# Substitutions in a minibinder against a Lachnospiraceae 4'-phosphopantetheinyl transferase domain

The target is a 4'-phosphopantetheinyl transferase domain-containing protein from Lachnospiraceae.

Target sequence: MMEKKEGIAVYIYRMQDKRDDKSQSPLFLSRAAARYAFGEGGEGPSKEASFRVEKGLRGKPYFPEYPWLHFSISHSGDFWACAMAAQEVGLDLQQHTKGRREHISKRFFHPLENEYLKKNNYRDFFDVWAAKESYVKFTGSGIGEDFGGFSAASEDGLAKEINGIQLRSIPFSPDYSLCLCAKEIQNVSLYYENA

Starting minibinder: GIKVNIEMGSGFFIQVMENLMLVADNKEATVQEKKKGFKTVLEKMLEKKEKMSDSDDERKFNDAYFILRKLAKEFGGIEDPEELLNVV

Predicted structure:
Amino acid sequence: MMEKKEGIAVYIYRMQDKRDDKSQSPLFLSRAAARYAFGEGGEGPSKEASFRVEKGLRGKPYFPEYPWLHFSISHSGDFWACAMAAQEVGLDLQQHTKGRREHISKRFFHPLENEYLKKNNYRDFFDVWAAKESYVKFTGSGIGEDFGGFSAASEDGLAKEINGIQLRSIPFSPDYSLCLCAKEIQNVSLYYENA
Amino acid sequence: GIKVNIEMGSGFFIQVMENLMLVADNKEATVQEKKKGFKTVLEKMLEKKEKMSDSDDERKFNDAYFILRKLAKEFGGIEDPEELLNVV
């Protein structure tokens, strides 16, 4: 008898550029869900259709056949990632890109985030961005008009929590920011697979 | 002319926001020129919509569309972004 995974697991897969993008996400999601729910040596569901996705409240995706299993998907650059948990979860993966980060933060970010970013010459822009996105994915609210109404940063760096909800920036690669959001983050298992 | 470069996937939402801000913050542009800029961004967003592969892409598109709607209304006087497709 056994309690299969109590914690949060993050699965990272490298996307194959030469294949149809629409076919990769369902396969990665089914693989990650099967591994989380049934473990590595087990035979998961017989077909990928066993982890069908529907839109729930406010458009947040869920598994109707496994309502206890929560997930959040994010892909950027060469990677597709998801978080799996038995609690609500938000995850954002963001490749660092060139651009006018200062202009975006000045218009759309909270004043505290802008103060923090100015102090580090916007080096942490994508860390703040991924943290804000992971929180919005957790609440299911979308970017909405209140994206600048909360702060994912404090004087000491990235916020560890917003309104009682925890955030954790996960080191993955110097070219990416990855942030996890959940009510309680004790242990996170990270699974990285290169195909 | 100002080029708009938007790719679905990596950086899509940030690229849209950057291009929208370039259009919106151009003090030398007339309202009509801003409408044309917002139209170009919308056209690129719609072109990339065919490459959406999951709910993450869909959410990013919807968030970008929300920002476009706000800026096109504020700086272009366009209530419904689909009206931008008729701008010449």

All structures and outcomes here are computed predictions, not measurements, and real binding may differ.

## Round 1: D63L

D63, in the binder's third helix, rests against target I143 and hydrogen-bonds to its backbone, close to the like charge of target E133. With leucine, predicted binding is about the same.

L63 still touches I143. Relief from repulsion may offset the lost hydrogen bond. The starting design remains the template, the best design so far.

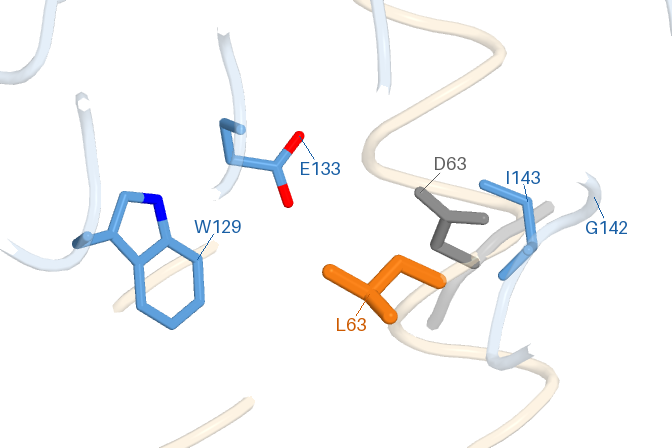
D63L near target W129, E133, G142 and I143, with the old side chain gray, the new one orange and target residues blue. Dashes in these pictures mark polar contacts in a single prediction; the text goes by what most predictions agree on, which may be fewer bonds.

## Round 2: R59Q and D63N

R59, also in helix 3, forms a salt bridge with target E133 but lies against the positive target K137. D63 contacts target I143. Replacing both with amides leaves the ranking essentially unchanged, and neither is kept.

Q59 and N63 each hydrogen-bond to E133, and position 63 loses I143. Removing the like-charge pairings may only repay the attractions given up.

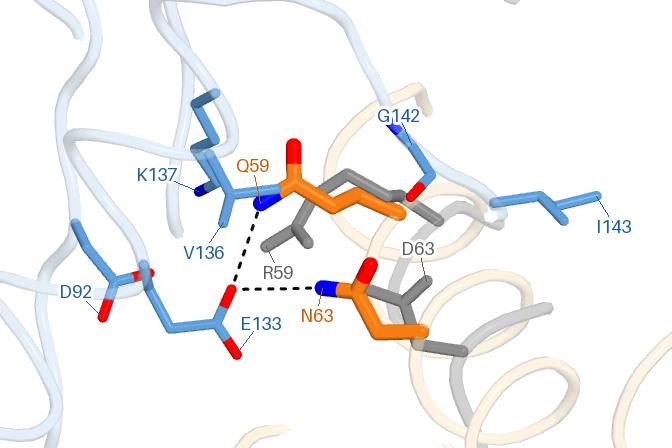
R59Q and D63N beside target E133, K137 and I143.

## Round 3: D56N and F66R

D56, early in helix 3, sits along target I73, S74 and H75, bonding to the H75 backbone and pairing with target K137. Farther along, F66 covers target G144 and E145. Together the substitutions give a predicted loss.

N56 holds only a hydrogen bond to K137, and R66 merely grazes the target loop. Either loss of contact could be responsible.

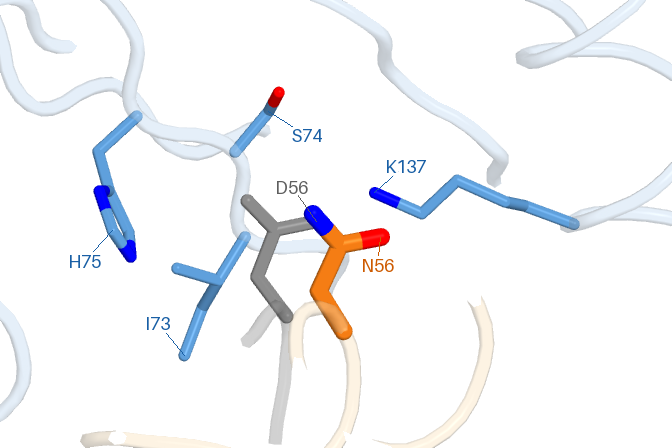
D56N with target I73, S74, H75 and K137.

## Round 4: S10N and E50D

Binder loop residue S10 touches target S76 and hydrogen-bonds to target Q95 and the G77 backbone. E50, in helix 2, bonds through its backbone to target K22. The variant ranks level with the template, which stays.

D50 preserves the backbone bond, while N10 makes only glancing contact. A new salt bridge from binder R59 to target D92 may compensate.

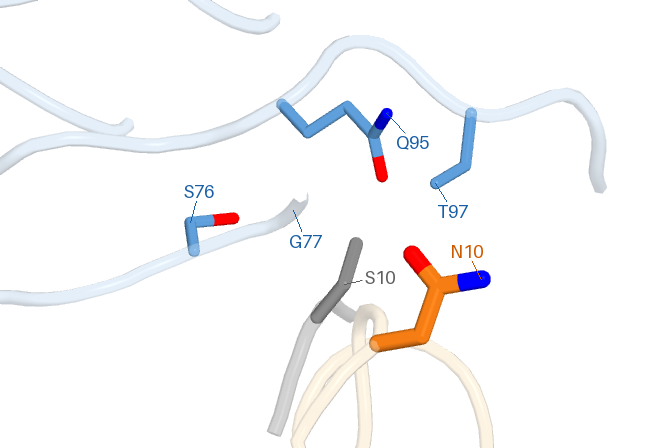
S10N next to target S76, G77 and Q95.

## Round 5: I67H

I67, in helix 3, leans on target F108. Histidine makes no appreciable difference to predicted binding and is not adopted.

H67 also meets F108, so its ring seems an adequate stand-in for the aliphatic side chain. Binder F13 meanwhile trades target I143 for E133 and F147.

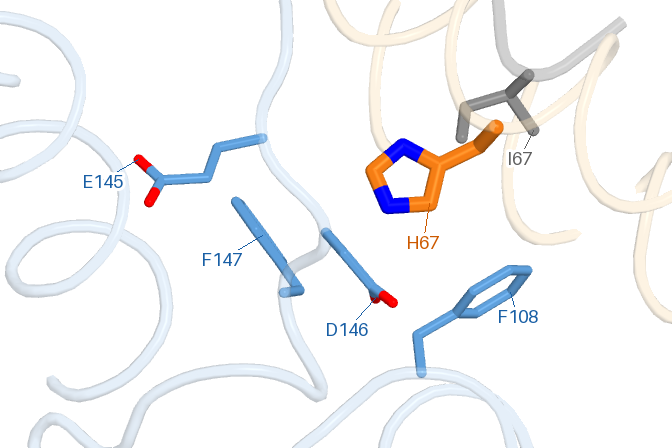
I67H near target F108, D146 and F147.

## Round 6: E50Q and K70Y

E50 has its backbone bond to target K22, while K70 in helix 3 has no steady partner. The modelled interaction holds about level, and the template is unchanged.

Q50 only brushes K22, and Y70 scarcely reaches target R107. Both positions appear peripheral in this pose.

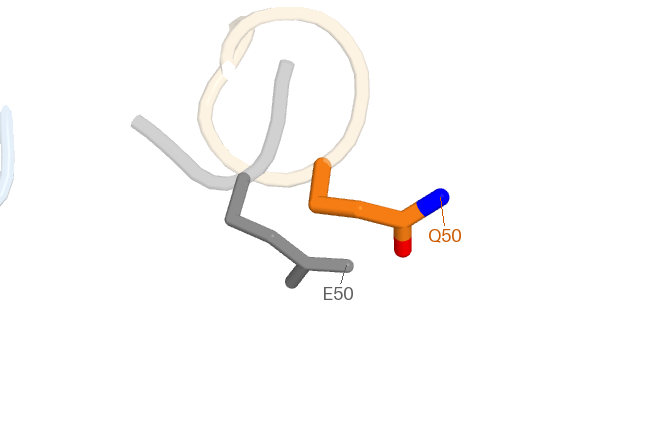
E50Q, with no target residue near enough to be drawn.

## Round 7: D63N and I67H

These substitutions sit a turn apart in helix 3, where D63 touches target I143 and I67 touches target F108. The pair is predicted to boost binding and becomes the template.

N63 hydrogen-bonds to target E133, replacing a like-charge pairing. H67 keeps F108, reaches target F147 and bonds to its backbone. I67H was neutral alone, as was D63N alongside R59Q, so the two may cooperate, with the amide letting histidine settle against the target.

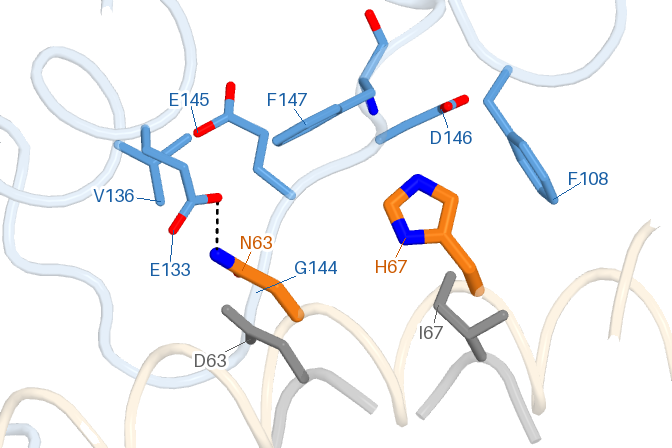
D63N and I67H among target F108, E133 and F147.

## Round 8: E18D and S53Y

E18, in helix 1, forms a salt bridge with target R100 and lies against target I104. S53, in the loop before helix 3, hydrogen-bonds to target S23. This variant ranks worse.

The shorter D18 retains R100 but loses I104. Y53 exchanges the hydrogen bond for contact with target D21, K22 and H75. The cost may come from reduced reach, added bulk or both.

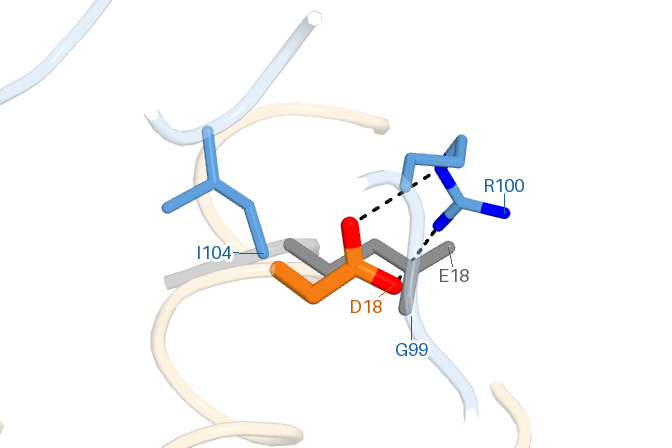
E18D alongside target G99, R100 and I104.

## Round 9: N63E and F66P

N63 bonds to target E133, and F66 lies across the target loop from G144 to D146. With both substitutions, predicted binding is weaker.

E63 puts a negative charge back beside E133, and P66 touches only G144. Proline also tends to disrupt helices, so repulsion, lost contact and backbone strain are all plausible causes.

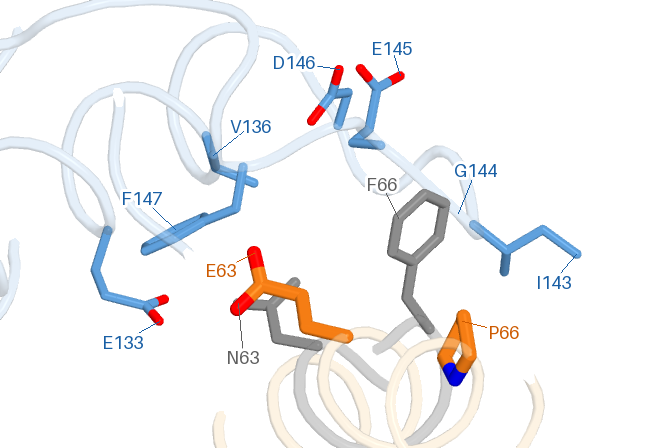
N63E and F66P facing target E133, G144, E145 and D146.

## Round 10: R59Q

In the current template, R59 lies against target K137 and has no salt bridge to target E133. Glutamine brings a predicted gain and is carried forward.

Q59 touches K137 too, so the contacts do not explain the result. Removing a positive charge beside lysine may help once arginine has no salt bridge to give up, unlike in round 2.

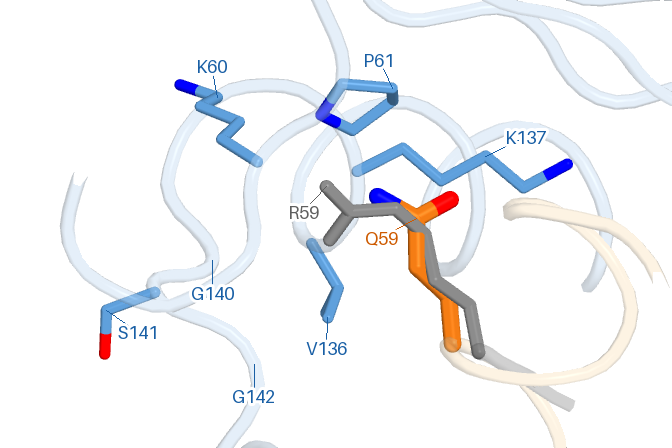
R59Q near target V136, K137 and G142.

## Round 11: D25Y and H67E

D25, in helix 1, forms a salt bridge with target R107. H67 contacts target F108, D146 and F147, bonding to the F147 backbone. The modelled interaction gets weaker with this pair.

Y25 touches R107 without pairing charges. E67 keeps the backbone bond but brings an acid next to D146. Both changes look electrostatically unfavorable, though their effects cannot be separated.

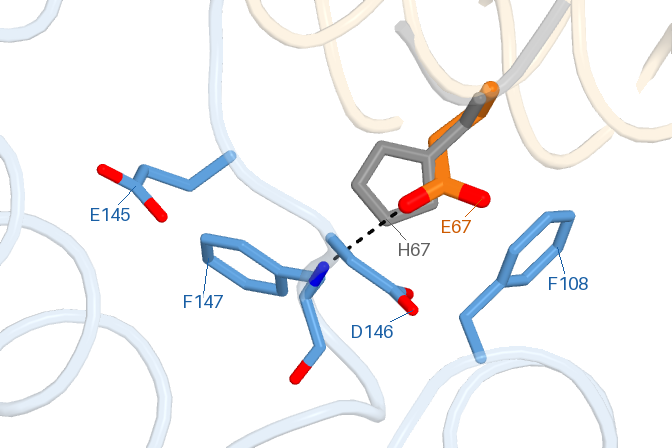
H67E with target F108, D146 and F147.

## Round 12: Q59F

Q59 rests on target K137. Phenylalanine ranks about equally, so glutamine stays.

F59 spreads over target E133, V136 and K137, while binder N63 loses its bond to E133. These changes may cancel, and the tie fits the idea that lacking a positive charge matters more here than shape.

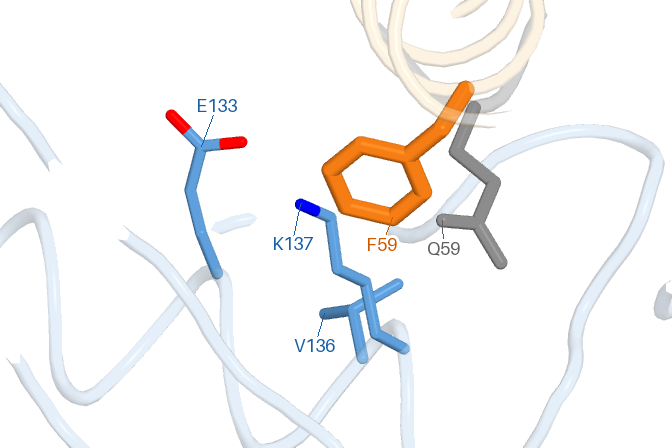
Q59F against target E133, V136 and K137.

## Round 13: I14V and H67L

I14, in helix 1, nestles against target Q94, F126 and W129, while H67 engages target F108, D146 and F147. The combination is predicted to diminish binding.

V14 only skims target T97, and L67 has no consistent target contact. The likely cost is loosening two separate patches, with each one's share unknown.

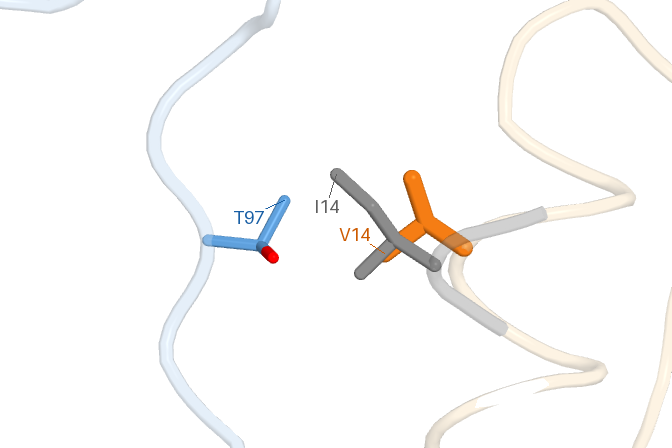
I14V near target T97, with the old binder laid onto the new pose.

## Round 14: F13I and D56L

F13, in helix 1, touches target W129, E133 and F147. D56 holds target I73 through H75 and K137, close to the negative target D92. Predicted binding changes little, and the template stands.

I13 keeps W129, but L56 has no lasting partner. The contacts do not readily explain this tolerance, though relief from D92 and new contacts from binder M17 to W129 and F147 might compensate. The result cautions against blaming round 3 on D56N alone.

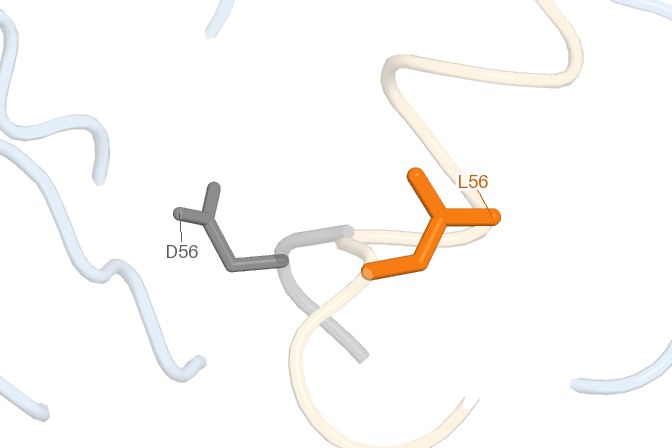
D56L, with the old binder laid onto the new pose and no target residue close enough to draw.

## Round 15: M21A and N63H

M21, in helix 1, reaches target R100, H103, I104, R107 and F108. N63 hydrogen-bonds to target E133 and the E145 backbone. Predicted binding is stronger, and both substitutions are kept.

A21 retains H103 and R107, while binder M17 gains target I104 and W129. H63 gives up E133, keeps the E145 bond and lies against target F147. Alanine may let helix 1 settle differently, or the histidine ring may fill its site better; neither is tested alone.

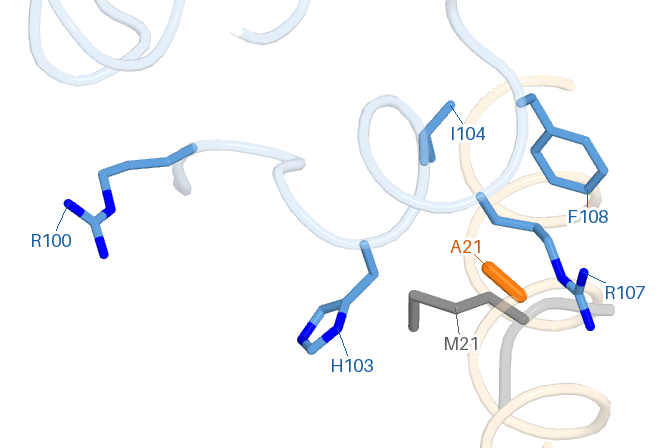
M21A beside target H103, I104, R107 and F108.

## The final design and what the predictions favor

The round 15 design is the best overall. It carries M21A, R59Q, D63H and I67H relative to the start, ranks far better, and has a confidently predicted interface.

Final sequence: GIKVNIEMGSGFFIQVMENLALVADNKEATVQEKKKGFKTVLEKMLEKKEKMSDSDDEQKFNHAYFHLRKLAKEFGGIEDPEELLNVV

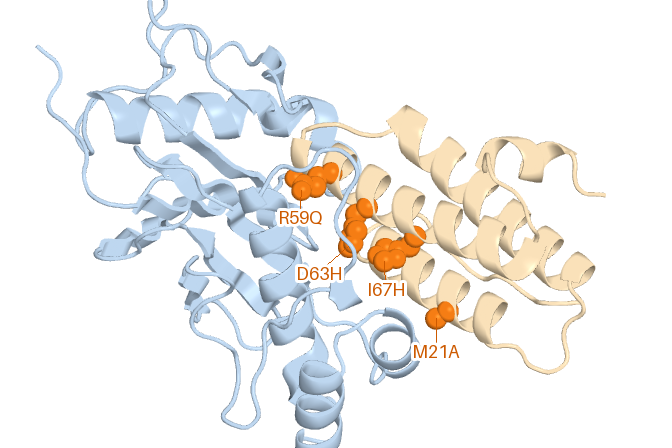
The final complex, with the target pale blue, the binder pale orange and side chains that differ from the start as orange spheres.

On binder helix 3, the predictions favor uncharged side chains facing target E133 and K137: glutamine or phenylalanine at 59, and a hydrogen-bonding histidine or asparagine at 63. These go with histidine at 67 against target F108 and D146, and phenylalanine at 66 along the target loop. The binder's acidic D54, D56, D57 and E58 supply polar contacts around target H75, K55 and K137, although D56 is replaceable in at least one combination.

On helix 1, the favored pattern is hydrophobic I14 and M17 against target W129, I104 and F108, with a small residue at 21 when paired with H63. Binder E18 and D25 complement target R101 and R107.

The predictions disfavor variants with glutamate at 63 or 67 near the target's acids, proline or arginine at 66, or shorter side chains at 14 and 18. Each of those warnings comes from a paired substitution, so the partner may share the blame.